Scientist: The antibody covers a helical face of the phosphocarrier protein HPr from an unclassified Streptomyces, along with its C-terminal tail.

The target is: MPERHATVLCSQGLHARPAAAFARAAAETSHRITVRRTDGNPVSGSSTLMLMSLGLKEGEQVVLASDDETAGPALDHLAALLATELDGQ

The starting Fv is: VH: EVQLVESGGGVVQPGGSLRLSCVASGFIFSYYGMNWVRQAPGKGLEWVAFVNFDGNRKYYAESVRGRFTISRDDSKNTVFLQMDSLRPEDTAIYYCAKMNIVPLPGRADSFLDHWGQGTLVTVSS VL: QSALTQPASVSGSPGQSITISCTGTSSDIGRYNYVSWYRQHPGEAPKAIIFDTSKRPSGISNRFSGSKFGNTASLTISGLQAEDEADYYCAATLRNLILLFGGGTKVTVL

Computed backbone of the complex, before any changes:
């Protein structure tokens, strides 16, 4: 079960607009993607509302995962997105 | 093997237009931002433009803002540079380059991990 | 607008070590603006040789090393070889994904 650790570097955290941008990107990978806090329960990475429920702020760490052994490149892509301003300014 | 192949360069008069293309292969194109970087004859590298992975963010060097437009078509694995109102100082080899954003503990880095061979644009009267 | 300063040229003899400096300001090279380095042989496209200030992409010799102190990044080439004769550019990536290149350094192997 591939995993990637990432840090949220969006300056406003992962709320409404950046969460929607991430969810769209996750859905477009065609893999089942989950997102969790380091010691939290996973939520669907393709659900804007579920991502917002994590309350992730700038600097907080997450775990991206998939049950698909071929999802490595997708997880790398999604981890890289968390390091950007997903919706810009 | 990652490959980037530029085309569309040529000779044009000042005020003219050219459209550059860069066809990508060997990676999932829709996951990566793309850049144009130019090099005037005998000079150094100058960043020109960037388009992010989904095309929603575009940035330009001040020297080309308002004259050049970067775009991408993911169905063709291609990034474009539309160059209008060309000037002699735009004469350069234009390279297309793949942006890699590497997540690291508590940070990230980005760099141009693969480059094409370039296409020459000459603006002269 | 080139804000990163590199020496125009550096030379060395085979087997020696040379160092290329890349100096900017606190806003471009400072605390979290990491540096990448690119090598360009004559007539060829640039190739990435260092990212994250000190890391090498796959396939790049461990003779190349990078560091940063204050507003200055450095590329060191140890065991200098004829094929190291090329132009070398540093770059910093600004927060809006805008790249800022140095002016380039020509390395000559004597």
């Amino acid at each position: 079960m591939p995993e990637r650790h990432a840090t949220v570097l969006c300056s406003q955290g992962l709320h409404a607009r950046p969460a929607a941008a991430f969810a769209r990107a996750a859905a477009e990978t065609s893999h089942r993607i989950t997102v969790r806090r380091t010691d939290g329960n996973p939520v669907s990475g393709s659900s804007t509302l579920m991502l917002m429920s994590l309350g992730l702020k700038e600097g907080e760490q997450v775990v991206l995962a998939s049950d698909d052994e071929t999802a490595g490149p997708a997880l790398d892509h999604l981890a890289a997105l968390l390091a950007t301003e997903l919706d810009g300014q | 093997e990652v490959q980037l192949v530029e085309s569309g360069g040529g000779v044009v008069q000042p005020g003219g237009s050219l459209r550059l293309s860069c066809v990508a292969s060997g990676f999932i194109f829709s996951y990566y931002g793309m850049n144009w970087v130019r090099q005037a004859p005998g000079k150094g590298l100058e960043w020109v433009a960037f388009v992010n992975f989904d095309g929603n963010r575009k940035y330009y060097a001040e020297s080309v803002r308002g004259r050049f437009t970067i775009s991408r078509d993911d169905s063709k694995n291609t990034v474009f540079l539309q160059m209008d109102s060309l000037r002699p100082e735009d004469t350069a080899i234009y390279y297309c380059a793949k942006m890699n954003i590497v997540p690291l503990p508590g940070r990230a880095d980005s760099f141009l991990d693969h480059w094409g061979q370039g296409t020459l644009v000459t603006v002269s009267s | 607008q080139s804000a990163l300063t590199q020496p125009a040229s550096v030379s060395g003899s085979p087997g020696q070590s040379i160092t290329i400096s890349c100096t900017g300001t606190s806003s471009d090279i400072g605390r979290y603006n990491y540096v990448s380095w690119y090598r360009q042989h004559p007539g060829e496209a640039p190739k990435a040789i260092i990212f994250d200030t000190s890391k090498r992409p796959s396939g790049i010799s461990n003779r190349f090393s990078g560091s940063k102190f204050g507003n200055t990044a450095s590329l060191t080439i140890s065991g200098l070889q004829a094929e190291d004769e090329a132009d070398y550019y540093c770059a910093a990536t600004l927060r809006n994904l805008i790249l800022l290149f140095g002016g380039g350094t020509k390395v000559t192997v004597l």

What holds them together?

Colleague: The structures and the effects on binding all come from a model's assessment of the interface, not from measurement. HC and LC mark the antibody's heavy and light chains, each numbered sequentially. HC Tyr31, Phe53, Ile101 and Pro103 lie against the helical face, while HC Arg57 reaches the tail. Each design is compared with the parent sequence, the best so far.

Scientist: Take HC S30G + LC R95Y. The serine grazes target His77, and the arginine grazes target Gln89. What happens?

Colleague: Predicted affinity decreases sharply, and no reliable pose emerges. Such light contacts hardly explain that, though glycine may loosen the loop carrying HC Tyr31.

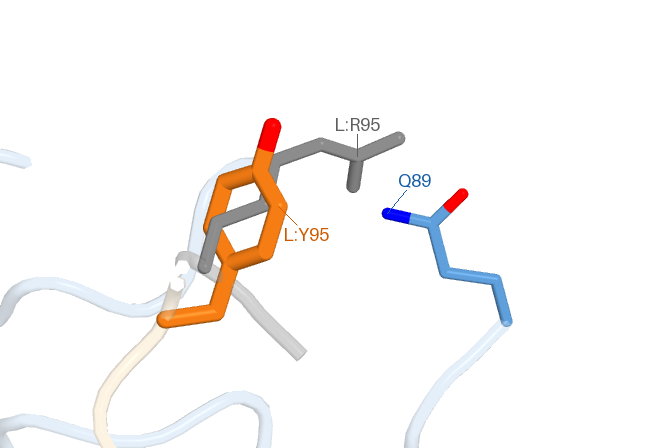
LC R95Y is overlaid on the parent pose near target Gln89, with the old side chain gray, the new one orange and the target blue. Dashes in these pictures mark polar contacts in a single prediction; the text counts only contacts that most of the models share.

Scientist: What about HC I28K + N56D + R57N? Ile28 brushes target Pro73, Asn56 has no steady partner, and Arg57 rests on target Gly88.

Colleague: This design is predicted to bind far worse, and its placement is uncertain. The target's tail is acidic, so removing a positive charge and adding a negative one nearby may be unfavorable.

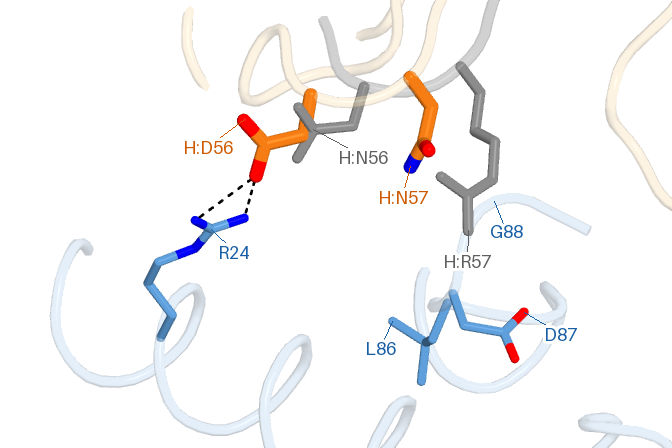
HC R57N + N56D is shown with target Arg24, Leu86, Asp87 and Gly88.

Scientist: And HC R57N + G106D? Besides that arginine, it changes a glycine that skims target Thr7 and Leu9.

Colleague: The predicted effect is negative, with no dependable pose. Both replacements make the antibody more negative, which again may suit this acidic target poorly.

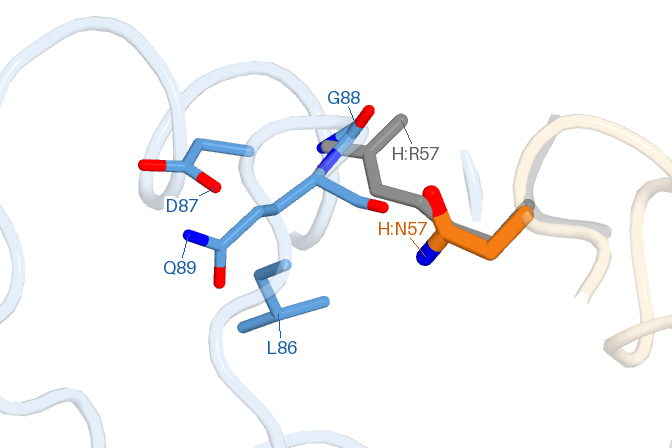
HC R57N appears beside target Leu86, Asp87, Gly88 and Gln89.

Scientist: Consider HC Y31F + LC R95F. HC Tyr31 lies against target Thr29, Pro73, Ala74 and His77, with a backbone hydrogen bond to that histidine. LC Arg95 just reaches target Gln89.

Colleague: The pair is predicted to impair binding severely, leaving the new contacts unclear. Phenylalanine keeps the ring and backbone, so the tyrosine's hydroxyl may matter, or the cost may lie in losing the LC arginine.

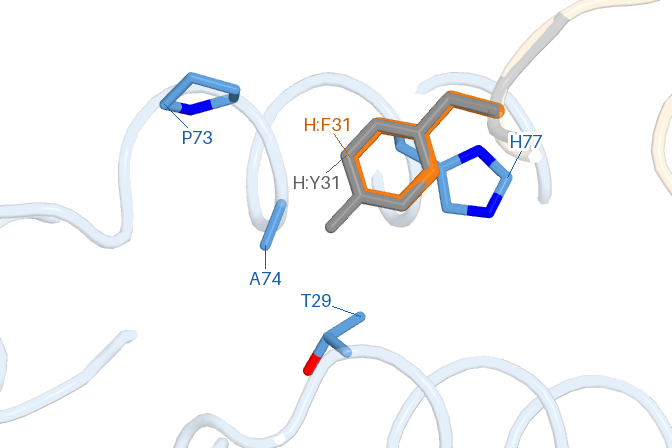
HC Y31F is overlaid on the parent pose among target Thr29, Pro73, Ala74 and His77.

Scientist: How does HC F53M + G106A fare? Phe53 sits against target Ala25, His77 and Leu81, while Gly106 lightly meets target Thr7 and Leu9.

Colleague: Predicted affinity decreases greatly, and the antibody cannot be placed with confidence. Flexible methionine may cover the helical face less well than a flat ring, although the alanine could also contribute.

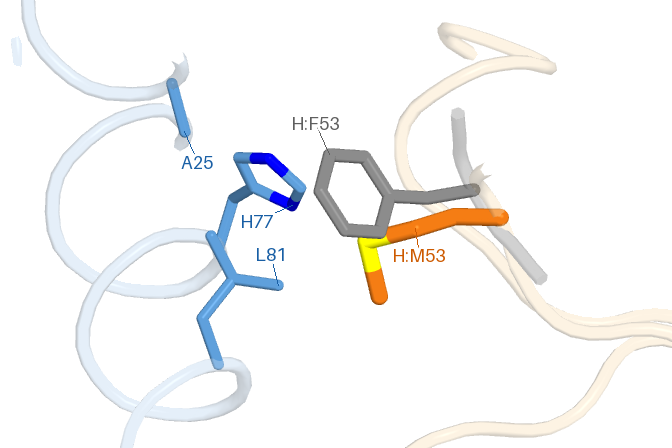
HC F53M is drawn with target Ala25, His77 and Leu81.

Scientist: What of HC N100K + G106R, both in CDR-H3? Asn100 has no stable contact, and Gly106 is that same glycine near target Thr7 and Leu9.

Colleague: It is predicted to improve binding and becomes the parent sequence. HC Lys100 has no steady partner and HC Arg106 only grazes target Leu9, but HC Arg57 gains a hydrogen bond to the backbone of target Gly88. Added positive charge may complement the target, though neither replacement can be credited alone.

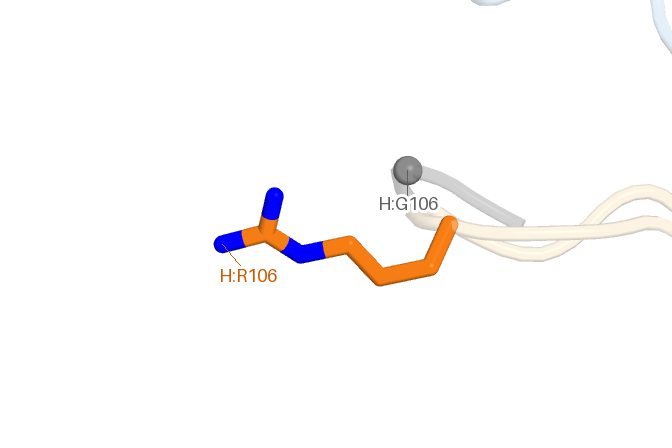
HC G106R is shown with the earlier antibody overlaid on the new pose and no target residue close enough to draw.

Scientist: Then take HC R57K + L104I. Arg57 now has that bond to target Gly88, and Leu104 brushes target Leu9.

Colleague: Together they are predicted to diminish binding. HC Lys57 lies against target Gly88 and Gln89, hydrogen bonding to the latter's backbone, and HC Ile104 still brushes target Leu9. HC Tyr31 loses target Thr29, which may reflect a poorer fit on the helices.

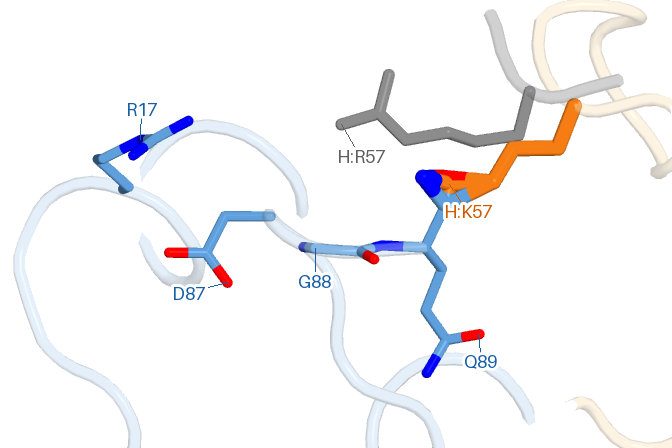
HC R57K appears with target Arg17, Asp87, Gly88 and Gln89.

Scientist: And HC A108P + LC N96I? The alanine rests on target Ala83, and the asparagine just meets target Gln89.

Colleague: The predicted effect is strongly negative, and no trustworthy pose remains. Proline restricts the backbone and could distort CDR-H3, while isoleucine removes a polar group near the tail.

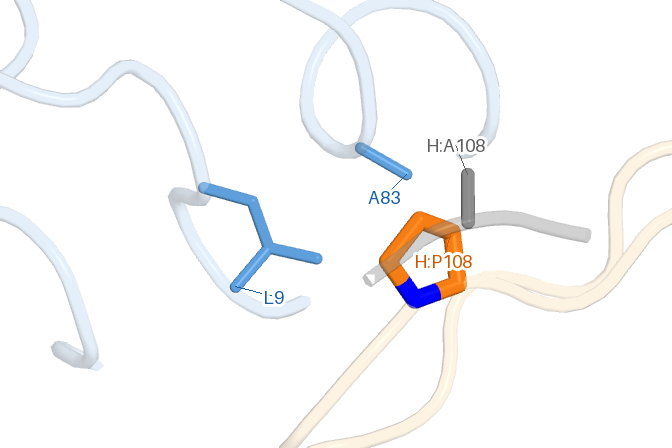
HC A108P is shown near target Leu9 and Ala83.

Scientist: What happens with HC Y31E + F53Y + R107E? Tyr31 covers target Thr29, Pro73, Ala74 and His77, Phe53 contacts target His77 and Leu81, and Arg107 skims target Leu9.

Colleague: It is predicted to bind much worse, with no clear placement. Plausibly it is costly to lose one packing ring, make another more polar and add negative charge, but those effects cannot be separated.

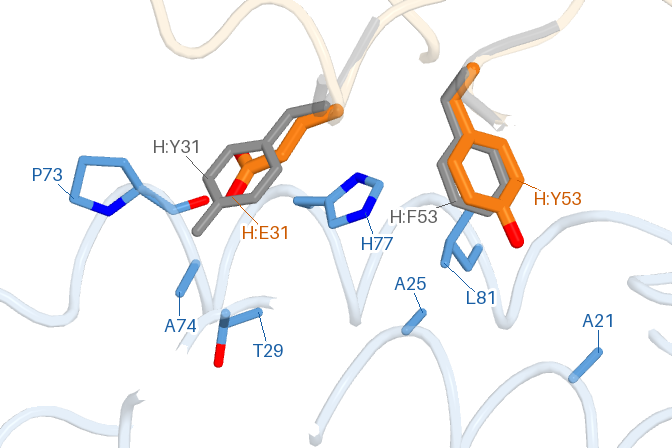
HC F53Y + Y31E is overlaid on the parent pose with target Ala21, Ala25, Thr29, Pro73, Ala74, His77 and Leu81.

Scientist: How about HC N56Y + R57K? Asn56 has no regular partner, while Arg57 contacts target Gly88 and bonds to its backbone.

Colleague: Predicted affinity increases, so both pass into the parent sequence. HC Tyr56 grazes target Gly88. HC Lys57 lies along target Gly88 and Gln89 and hydrogen bonds to the backbone of target Glu85. The same lysine features in an earlier losing design, so the gain may come from the tyrosine or from how the pair fits the tail.

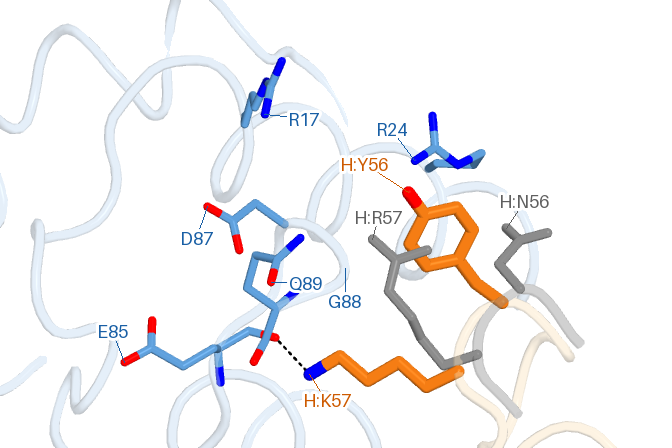
HC R57K + N56Y is drawn with target Arg17, Arg24, Glu85, Asp87, Gly88 and Gln89.

Scientist: Consider HC L104I + R107S. Both old side chains lightly touch target Leu9.

Colleague: This is predicted to impair binding. HC Ser107 keeps that light touch, HC Ile104 has no steady contact, and HC Tyr31 again loses target Thr29. Branching close to the backbone at the isoleucine might alter the loop, or the lost charge might matter.

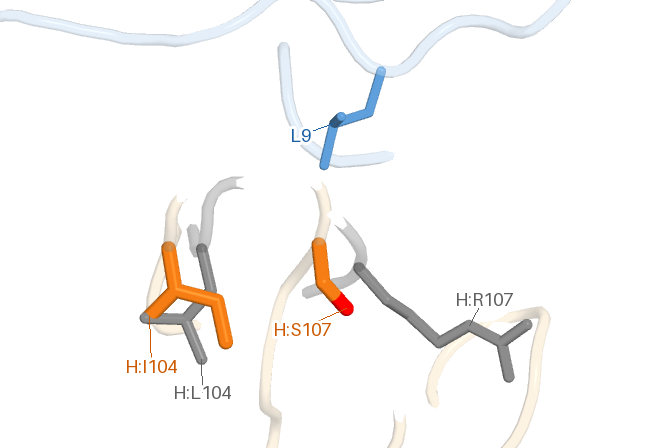
HC R107S + L104I appears beside target Leu9.

Scientist: And HC I28L + R106W? Ile28 skims target Pro73, and Arg106 skims target Leu9.

Colleague: Predicted affinity decreases. Each new residue keeps the same faint contact, so the contacts do not explain the result.

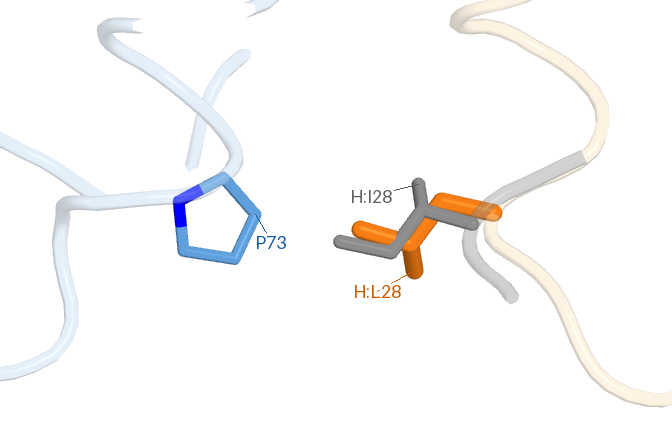
HC I28L is shown next to target Pro73.

Scientist: What about HC G33I + L104I + D109Y? Leu104 brushes target Leu9, and the other two have no steady contact.

Colleague: The combination is predicted to boost binding and becomes the parent sequence. The pose shifts. HC Ile104 makes a backbone hydrogen bond to target Thr7 on a strand, HC Ile33 grazes target Thr84, and HC Tyr109 has no stable partner. HC Asn52 now bonds to the backbone of target Glu85 in place of HC Lys57, and HC Phe53 gains target Ala80 and Thr84, while HC Tyr31 leaves target Thr29. Since HC L104I also occurs in two losing designs, the benefit probably depends on its companions and the new seating.

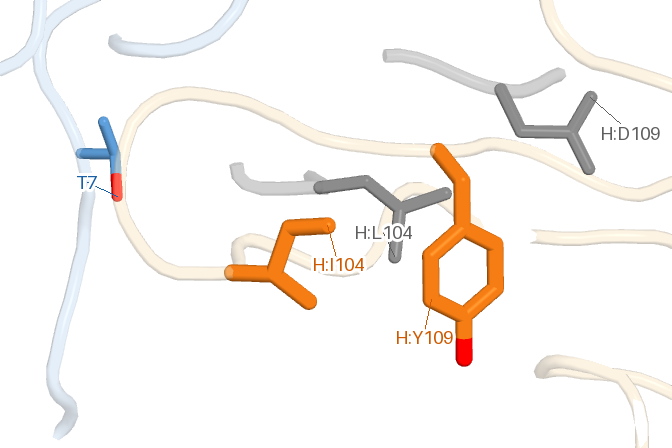
HC L104I + D109Y is drawn with target Thr7.

Scientist: Take HC I101L + I104T. Ile101 sits on target Ala80, and Ile104 has that bond to target Thr7.

Colleague: It is predicted to bind far worse. HC Leu101 still meets target Ala80, but HC Thr104 has no steady contact. Also gone are the bond from HC Asn52 to target Glu85 and the packing of HC Phe53 on target Thr84 and HC Tyr56 on target Gln89. One or both isoleucines may help position the wider interface.

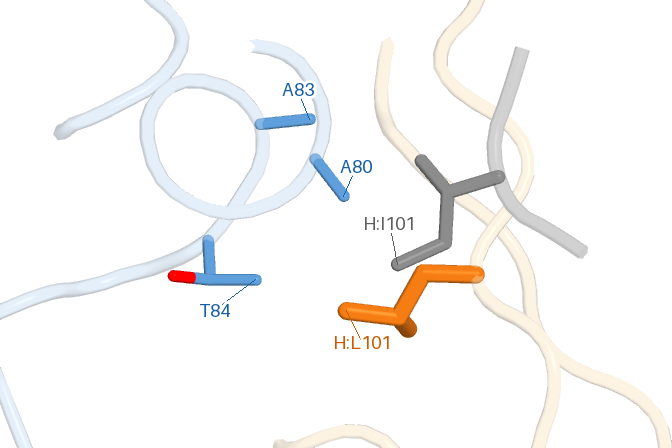
HC I101L appears with target Ala80, Ala83 and Thr84.

Scientist: How does HC R106Y + LC N96D fare? The arginine lightly meets target Thr7, Leu9 and Gly59, and the asparagine just reaches target Glu85.

Colleague: The predicted effect is negative. HC Tyr106 gains a backbone hydrogen bond to target Thr7 and both packs against and bonds to target Gln61. However, LC Asp96 sits close to the likewise negative target Glu85. That repulsion, or losing the arginine's charge, may outweigh the new contacts.

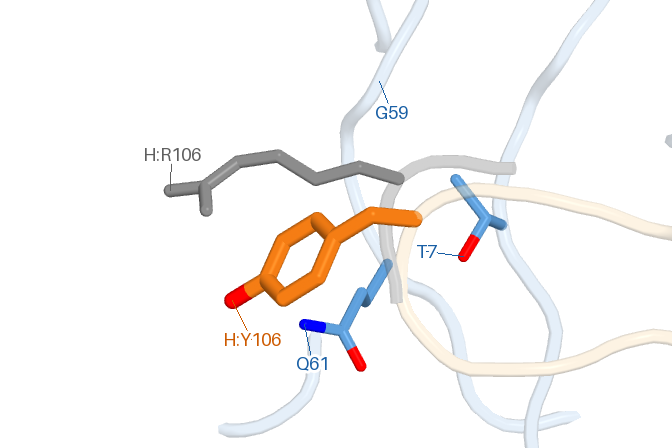
HC R106Y is shown with target Thr7, Gly59 and Gln61.

Scientist: And HC F53L + I104L? Phe53 spans target His77, Ala80, Leu81 and Thr84, while Ile104 bonds to target Thr7.

Colleague: This is predicted to diminish binding greatly. HC Leu104 keeps the backbone bond, but HC Leu53 reaches only target Leu81. Losing the ring's broad coverage is the likelier cause.

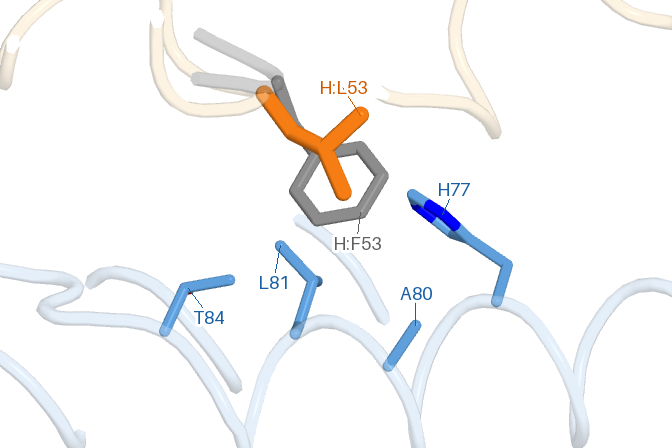
HC F53L is drawn against target His77, Ala80, Leu81 and Thr84.

Scientist: What of HC I101E + P103V + P105H? Ile101 rests on target Ala80, Pro103 on target Ala6 and Ala79, and Pro105 on target Gln61.

Colleague: Predicted affinity decreases steeply, with no reliable pose. A charge probably fits poorly against alanine, and removing both prolines may relax the loop's shape.

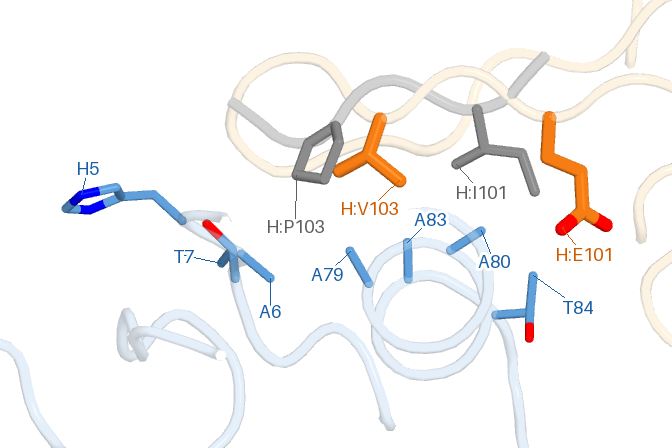
HC P103V + I101E appears with target His5, Ala6, Thr7, Ala79, Ala80, Ala83 and Thr84.

Scientist: Which design is best overall?

Colleague: The one carrying HC G33I + N56Y + R57K + N100K + L104I + G106R + D109Y, with LC unchanged. It is predicted to bind far better than the start, though confidence in its modelled interface is moderate.

Its sequence is: VH: EVQLVESGGGVVQPGGSLRLSCVASGFIFSYYIMNWVRQAPGKGLEWVAFVNFDGYKKYYAESVRGRFTISRDDSKNTVFLQMDSLRPEDTAIYYCAKMKIVPIPRRAYSFLDHWGQGTLVTVSS VL: QSALTQPASVSGSPGQSITISCTGTSSDIGRYNYVSWYRQHPGEAPKAIIFDTSKRPSGISNRFSGSKFGNTASLTISGLQAEDEADYYCAATLRNLILLFGGGTKVTVL

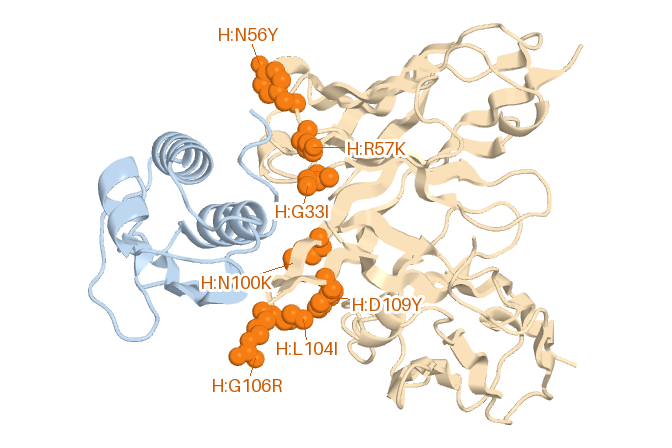
The whole final complex shows the target in pale blue, the antibody in pale orange and side chains that differ from the start as orange spheres.

Scientist: So what does this target want from a binder?

Colleague: The predictions favor aromatic rings on the helical face: HC Tyr31 over target Pro73, Ala74 and His77, and HC Phe53 across target His77, Ala80, Leu81 and Thr84. They favor a nonpolar, proline-shaped stretch of CDR-H3, with HC Ile101 on target Ala80, HC Pro103 on target Ala6 and Ala79, HC Pro105 on target Gln61, and the backbone of HC Ile104 bonded to target Thr7. At the tail, polar HC Asn52 bonds to the backbone of target Glu85 and aromatic HC Tyr56 covers target Gln89.

They disfavor trading the HC Phe53 ring for an aliphatic chain, adding or removing CDR-H3 prolines, and introducing acidic residues around the interface. Because every design combines replacements, these preferences are firmer for the combinations than for any single residue.